Editing a minibinder against the ribonuclease P protein

The target was the ribonuclease P protein component from Pseudomonadota: MFFYFWHRIKGLPIIQQQQLCFPKKNRLLVPSDFQQVFKTGRRQKGAMFTIICTANALPYARLGLAIAKRYIPSAVARNRVRRIIRESFRHYQSILGAVDIVVITQKHLEDLKSACLHKELNQQWQLLRASLNKRS

The starting design was a helical minibinder of 70 residues: DPIKLLFGLLQVRLEQMEREGASEEEMREAVRSVFRALRAYRRGDRRRFERLLESIFKEDQFHVLLAMFQ

Backbone model:
């Protein structure tokens, strides 16, 4: 075990460690990939978020986030919402398969409690999974 | 690069407009409006920038652009 990891944790913020749990390969970052999602994707509207999903040619799912300042003005709140979405995605990514996904805020969110956000996201992932199975 | 995304989504939007039966003039006006939006953005006129994009793009496209253009 790397005792550098244990002895160096004292100086590292917890946020950096959380970011290392969401590898870059699962992030949708390139403009052309976003464009493809909007071109071919299917829209799934929820109470707090809209999810757009399209098939990809990779052996895993990717996630892109569009969390607009207009609807969540606080940068701290936006980062917290992004973290919650990424964590929720990480738990579901293996059952979603080879898809590119964009999660979008479209309105002001009155309640940003973790339980409420996780509840909607879980419902959305389950609905998405069911939708993908029907296409077989 | 948010500008590449903007023109990529404009391409998608123009294809949608054509399938919906939009005229050539309506599509040309959408292109002109994107350039007007970019001018507004460069001048710091955020309200005009957002109004112009909202008039051009579908709701989900618009909200992604808002998130990418801070």
């Amino acid at each position: 075990m790397f005792f550098y990891f244990w002895h160096r944790i004292k100086g590292l913020p917890i946020i950096q460690q959380q970011q290392l749990c969401f590898p870059k390969k699962n992030r949708l970052l390139v403009p052309s990939d976003f464009q493809q999602v909007f071109k071919t994707g299917r829209r799934q509207k929820g109470a707090m978020f809209t999810i757009i999903c399209t098939a990809n040619a990779l052996p895993y799912a990717r996630l892109g986030l569009a969390i607009a300042k207009r609807y969540i003005p606080s940068a701290v709140a936006r980062n917290r919402v992004r973290r919650i979405i990424r964590e929720s995605f990480r738990h579901y990514q293996s059952i979603l398969g080879a898809v590119d996904i964009v999660v979008i805020t479209q309105k002001h969110l009155e309640d940003l409690k973790s339980a409420c956000l996780h509840k909607e996201l879980n419902q959305q992932w389950q609905l998405l999974r069911a939708s993908l199975n029907k296409r077989s | 690069d948010p500008i590449k995304l903007l023109f990529g989504l404009l391409q998608v939007r123009l294809e949608q407009m054509e399938r919906e039966g939009a005229s050539e003039e309506e599509m040309r006006e959408a292109v002109r409006s994107v350039f007007r939006a970019l001018r507004a953005y460069r001048r710091g006129d955020r309200r005009r920038f957002e109004r112009l994009l909202e008039s051009i793009f579908k709701e989900d496209q618009f909200h992604v652009l808002l998130a990418m253009f801070q």

The site on the target had a hydrophobic centre, where Phe34 and Phe38 on a helix lay beside the strand residues Ile52, Ala66, Val102 and Ile104. Pro31 and Gln35 belonged to the helical side, while Arg43, Arg70 and Tyr71 contributed to a polar, positively charged rim. The binder began with helix 1 along the target helix and helix 4 across the centre, reaching the target loop from Ile67 to Tyr71.

All structures and effects on binding described here were computed, and none came from a laboratory test. Each mutant was made from, and compared with, the best design so far, called the working design.

1. The D60I mutant, modelled in complex with the target, was seemingly a weaker binder. Asp60, on binder helix 4, had rested against target Phe38 and Ile52. Isoleucine might seem a natural partner for those hydrophobic neighbours, but the mutant could not be placed reliably on the target, so no new contacts explained the loss. Asp60 stayed.

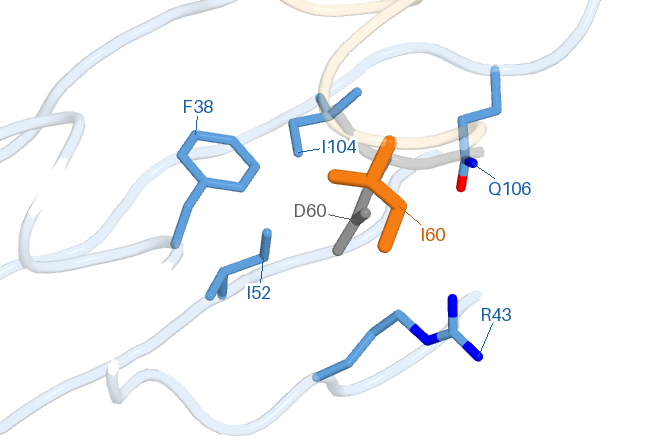
The D60I edit near target Phe38, Arg43, Ile52, Ile104 and Gln106, with the old side chain gray, the new one orange and target residues blue. These views use one predicted model apiece and draw its polar contacts as dashes; the text follows the consensus of the predictions, so the two can differ.

2. Predicted affinity following L5V and A67W turned out lower. Leu5 on binder helix 1 had touched target Pro31, and Ala67 on helix 4 had fitted against target Ala66, Ile67 and Ala68. No dependable binding arrangement emerged. Tryptophan may have been too bulky for a spot occupied by a methyl group, although the shortening at position 5 could also have mattered. Both edits were dropped.

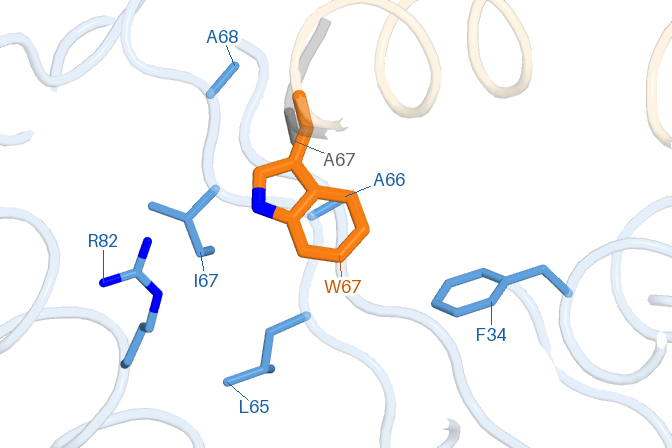
The A67W edit with target Phe34, Ala66, Ile67 and Ala68.

3. Together, D1F and E15G seemed to help predicted binding. At the binder's N terminus, Asp1 had only grazed target Pro31, whereas Phe1 spread over Leu29, Val30, Pro31 and Phe34, a nonpolar patch suited to an aromatic ring. On helix 1, Gly15 gave up the glutamate's marginal contact with target Lys39. Elsewhere, binder Gln11 gained a hydrogen bond to target Gln35, and binder Asp60 met target Arg43. The ring's packing was a plausible cause, but neither edit was tested alone. Both entered the working design.

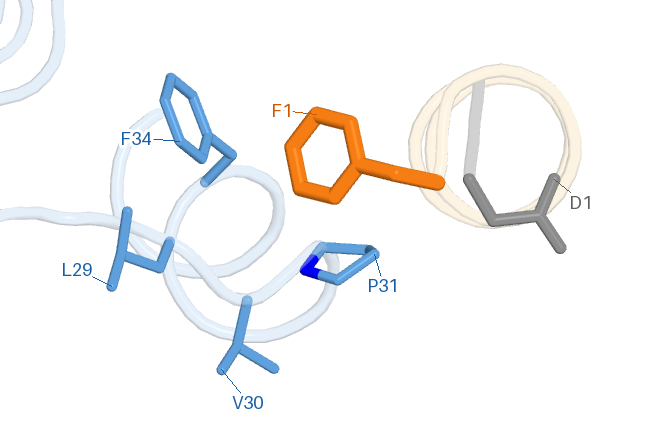
The D1F edit with target Leu29, Val30, Pro31 and Phe34.

4. With H63N in place, the binder was predicted to outperform the working design. His63 on helix 4 had hydrogen-bonded to target Tyr71 and leaned on Tyr71, Ile104 and Gln106. Asn63 preserved the bond and packing with the tyrosine while letting the others go. Perhaps the smaller amide met this partner with less crowding, since a wider spread of contacts need not mean a better fit. The edit was carried forward.

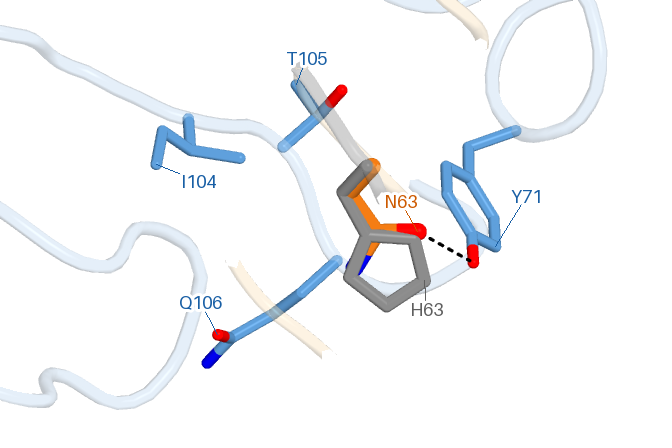
The H63N edit beside target Tyr71, Ile104, Thr105 and Gln106.

5. The mutant carrying F1S and E54K looked, in the model, like a far worse binder than the working design. Ser1 barely reached target Pro31 and left the rest of the phenylalanine's patch uncovered. On binder helix 3, Glu54 had skimmed target Arg70, and lysine now put a positive charge near that positive side chain. Lost packing and repulsion could each have contributed, and neither edit was kept.

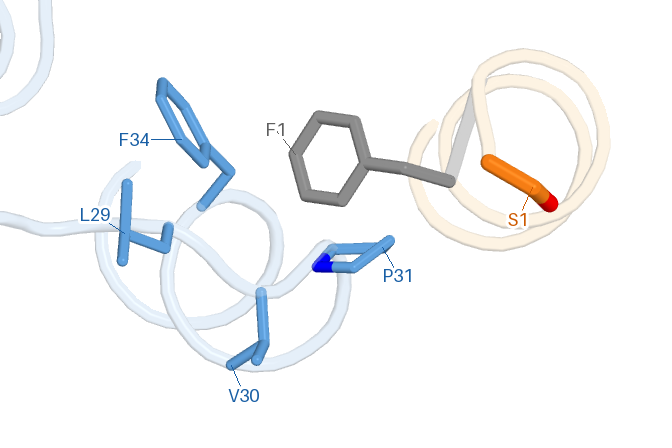
The F1S edit with target Leu29, Val30, Pro31 and Phe34.

6. I'd call E54Q neutral for predicted binding. Like the glutamate before it, binder Gln54 made only glancing contact with target Arg70. The negative charge here therefore appeared dispensable, although removing a charge is a milder change than reversing it. The working design retained Glu54.

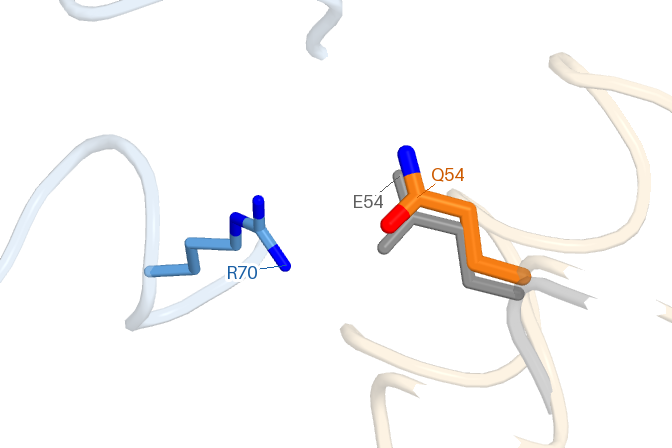
The E54Q edit near target Arg70.

7. Modelled with the target, the mutant combining F1V and N63D was seemingly a much weaker binder. Valine, though hydrophobic, lacked the ring's reach and scarcely met target Pro31. Binder Asp63 lay against target Ile104 and lost the hydrogen bond to Tyr71. Aspartate resembles asparagine in shape, but its side chain is charged and normally cannot donate a hydrogen bond. Either edit might have accounted for the decline, and both were discarded.

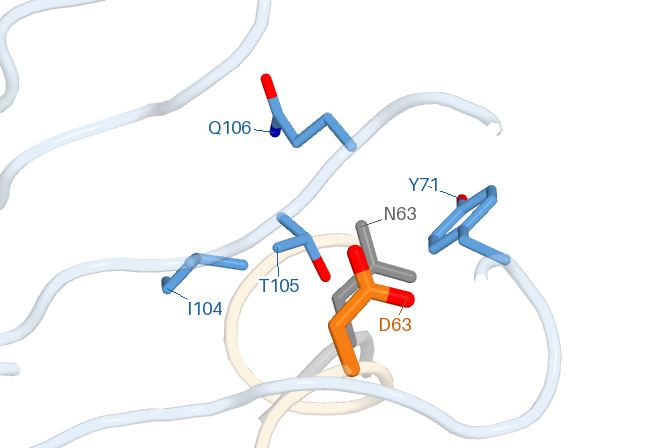
The N63D edit beside target Tyr71, Ile104, Thr105 and Gln106.

8. Computed affinity following Q11H and F62E turned out far lower. On binder helix 1, His11 failed to keep the glutamine's hydrogen bond to target Gln35. On helix 4, Glu62 formed a salt bridge with target Arg70, where Phe62 had packed, and binder Asn63 picked up contact with target Ile104. An exposed salt bridge competes with water, so it may have been poor compensation for the lost packing and hydrogen bond. Gln11 and Phe62 remained.

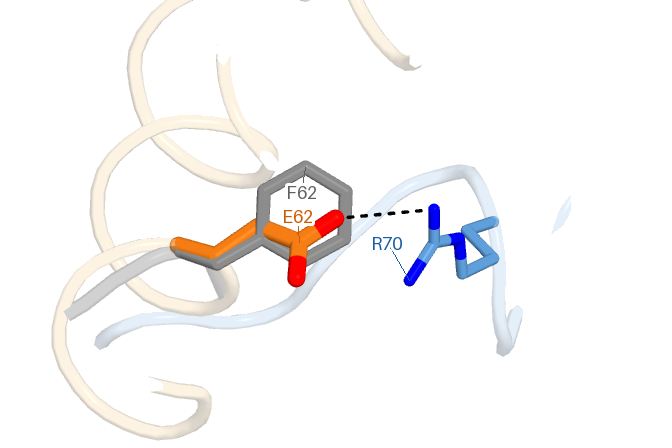
The F62E edit beside target Arg70.

9. The L9F edit seemed to hurt predicted binding severely. Leu9 on binder helix 1 had sat against target Phe38, and with phenylalanine there the binder had no convincing placement. A larger, more rigid side chain may not have fitted between the helices, but there were no reliable contacts to confirm this. Leu9 was retained.

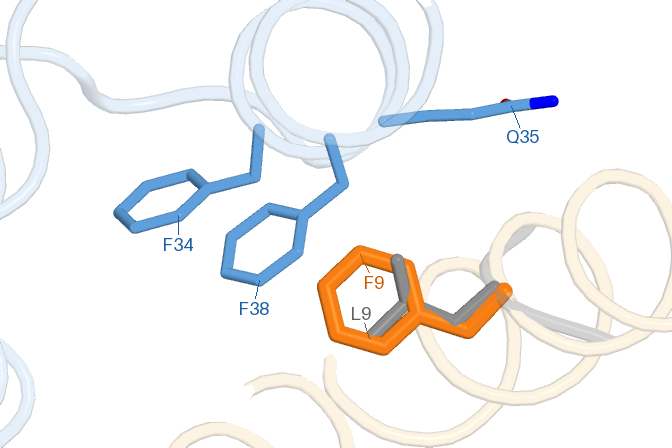
The L9F edit with target Phe34, Gln35 and Phe38.

10. With Q61N and M68F in place, both on helix 4, the binder was predicted to fall far short of the working design. Gln61 had packed against target Phe38, while the shorter asparagine only brushed Phe38 and Arg43. Binder Phe68 touched target Phe34, as methionine had. Other contacts vanished: binder Leu5 left target Phe34, binder Gln11 lost its bond to target Gln35, and binder Asp60 left target Ile52. This suggested a disturbed fit across both helices, without showing which edit was responsible. Neither was adopted.

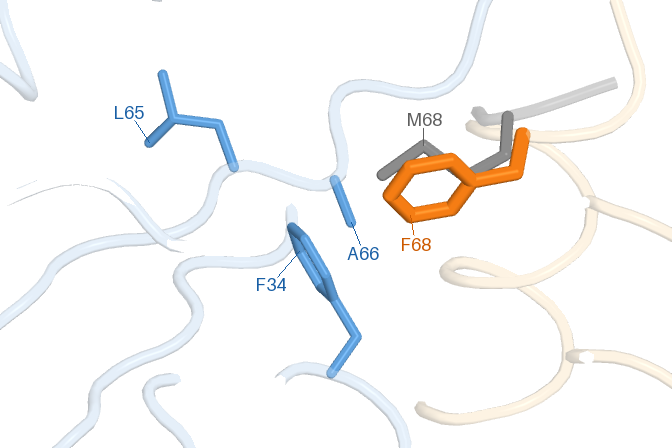
The M68F edit with target Phe34, Leu65 and Ala66.

11. The mutant with L5F, A67Y and M68L looked like a much poorer binder in the prediction. Binder Phe5 extended the leucine's contact with target Phe34 to Gln35 and Phe38. However, binder Tyr67 kept target Ala66 and Ile67 but lost Ala68, and binder Leu68 had no lasting contact where methionine had met target Phe34. The whole binder shifted, bringing its Asn63 to target Gln106 and taking its Phe1 off target Leu29, Val30 and Phe34. Added bulk may have forced that movement. All of these edits were dropped.

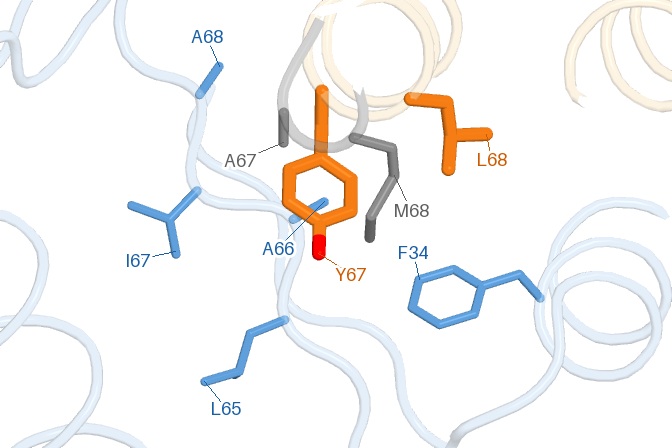
The A67Y and M68L edits with target Phe34, Leu65, Ala66, Ile67 and Ala68.

12. I'd call the combination of E50A, D60S and V64L a heavy loser for predicted binding. Binder Glu50, on helix 3, had formed a salt bridge with target Arg70. On helix 4, Asp60 had paired with target Arg43 while touching Phe38 and Ile52, and Val64 had rested on target Phe38 and Ala66. The mutant's position on the target was too uncertain to interpret. Removing acidic partners for the basic rim was a plausible cost, but the leucine's effect could not be separated from it. The working design was unchanged.

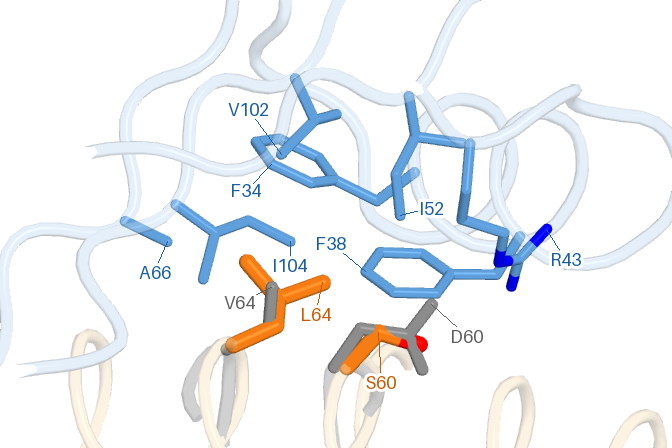
The D60S and V64L edits, overlaid on the earlier design's pose, with target Phe34, Phe38, Arg43, Ile52 and Ala66.

13. The V64F mutant, modelled on the target, was seemingly a far stronger binder. Valine on helix 4 had reached target Phe38 and Ala66, and phenylalanine kept those while adding Phe34 and Val102. The ring probably filled spare room in the hydrophobic centre, where it could pack among the target's own aromatic rings. That apparently outweighed binder Phe1 losing target Val30 and binder Met68 losing target Phe34. As the only edit, V64F could take the credit, and it joined the working design.

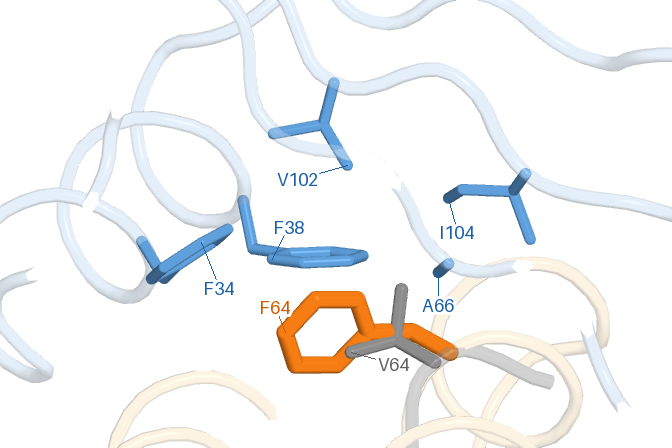
The V64F edit among target Phe34, Phe38, Ala66, Val102 and Ile104.

14. Predicted affinity after K4V came out lower. Both lysine and valine at this position on binder helix 1 lay against target Pro31, so the contacts did not explain the difference. One possibility was that valine, which branches close to the backbone, suited the helix less well. Lys4 stayed.

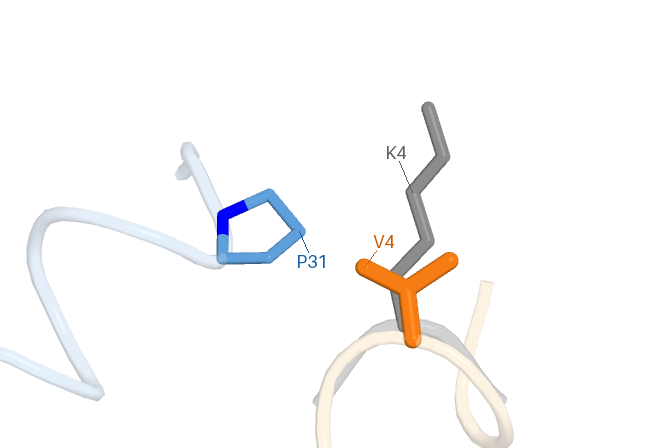
The K4V edit beside target Pro31.

15. The Q11E edit seemed not to matter for predicted binding. Glutamate on binder helix 1 maintained the hydrogen bond that glutamine had made to target Gln35. The two side chains have similar reach and both can accept a hydrogen bond, which perhaps counted for more here than charge. The working design kept Gln11.

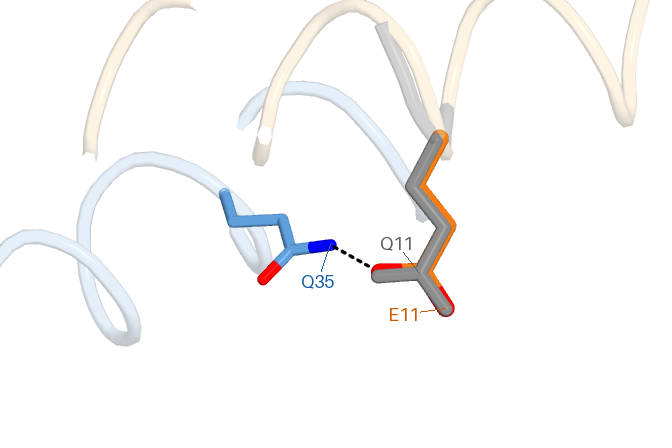
The Q11E edit beside target Gln35.

16. With Q16E in place, the binder was predicted to roughly match the working design. Gln16 on helix 1 had hardly touched target Arg43, and glutamate made no stable target contact despite its complementary charge. The binder's terminal Gln70 gained a hydrogen bond to the backbone of target Ile67, with no evident net benefit. The edit was left out.

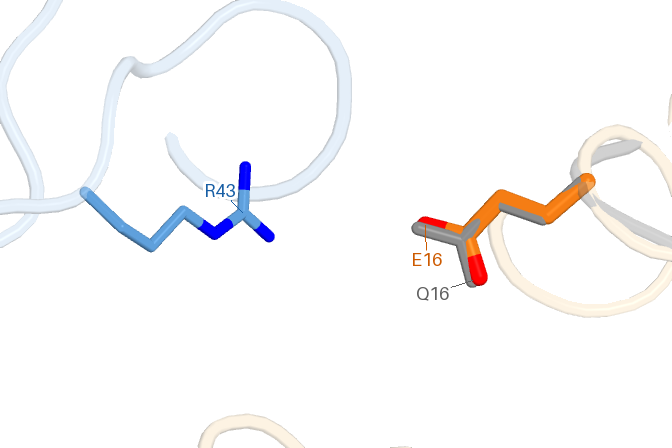
The Q16E edit with target Arg43.

17. The Q61M mutant looked, as modelled, like neither a better nor a worse binder. Methionine on helix 4 packed against target Phe38 just as glutamine had. Since the shorter asparagine had barely made that contact, length may have mattered more than polarity at this position. Gln61 stayed in the working design.

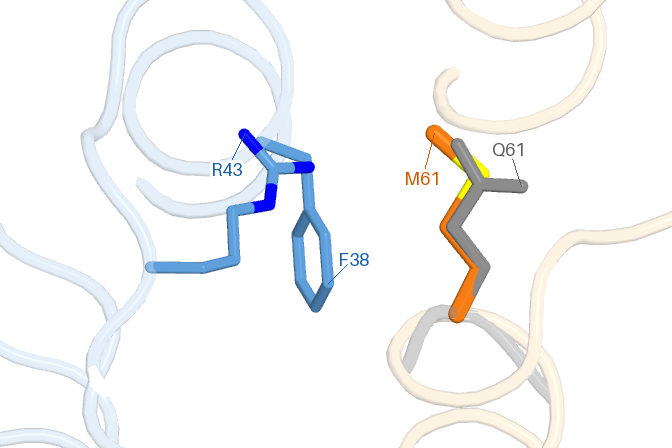
The Q61M edit with target Phe38 and Arg43.

18. I'd call F1D, L5H and Q61M together a winner for predicted binding. Binder Asp1 gave up the ring's packing on target Leu29, Pro31 and Phe34, merely grazing Pro31. Binder His5 kept the leucine's contacts with target Pro31 and Phe34, and Met61 kept the glutamine's with target Phe38. Elsewhere, binder Asp60 gained contact with target Phe38, and binder Gln70 bonded to the backbone of target Ile67. Contacts at the edited positions did not explain the gain, and Q61M alone had been neutral. Possibly Phe1 had become dispensable once binder Phe64 engaged target Phe34. All three edits were kept.

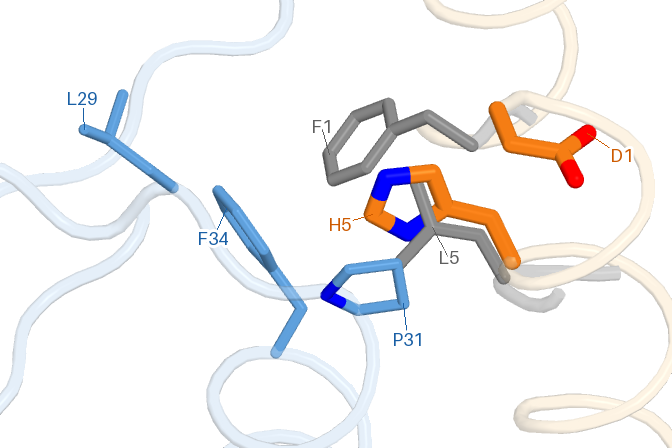
The L5H and F1D edits with target Leu29, Pro31 and Phe34.

This mutant was the best design overall, with a confidently modelled interface and far better predicted binding than the start. It carried L5H, E15G, Q61M, H63N and V64F, with position 1 back at its original aspartate.

The final sequence was: DPIKHLFGLLQVRLGQMEREGASEEEMREAVRSVFRALRAYRRGDRRRFERLLESIFKEDMFNFLLAMFQ

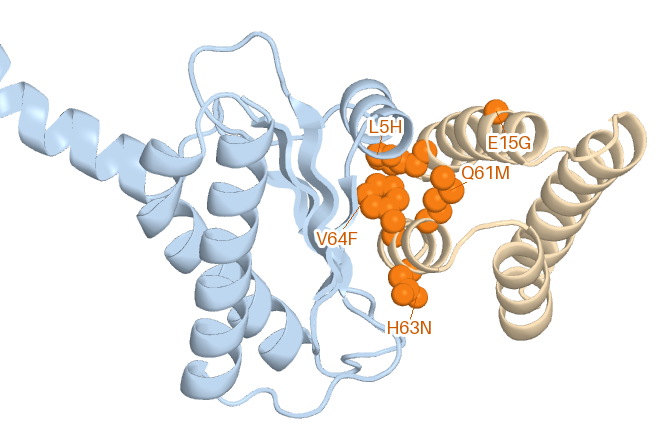
The whole final complex, with the target pale blue, the binder pale orange and side chains that differ from the start as orange spheres.

For this target, the predictions most clearly favored phenylalanine at binder position 64, seated among target Phe34, Phe38, Ala66 and Val102. Around it, they favored binder Leu9 and a long side chain, glutamine or methionine, at position 61, both against target Phe38. Binder Lys4, His5 and Val12 packed along the target helix, and the backbone of Gly8 bonded to target Gln35. An aromatic residue at binder position 1 appeared useful while position 64 was valine, but the best design did without it.

At the rim, the predictions favored hydrogen-bonding partners of suitable length: asparagine at binder position 63 for target Tyr71, and glutamine or glutamate at position 11 for target Gln35. The best design also paired binder Glu50, Glu59 and Asp60 with target Arg70, Lys45 and Arg43, respectively, and held the target loop with binder Phe62, Leu66, the small Ala67 and Gln70. Changing charge at the peripheral binder positions 16 and 54 by swapping glutamine and glutamate made little difference.

The predictions disfavored phenylalanine at binder position 9, isoleucine at 60 and valine at 4, each tested alone. Large rings at 67, aspartate at 63, glutamate at 62 and lysine at 54 appeared only in losing combinations, so the case against each was less certain. Extra hydrophobic bulk was favored where the target seemed to have room for it, above all in the centre of the site.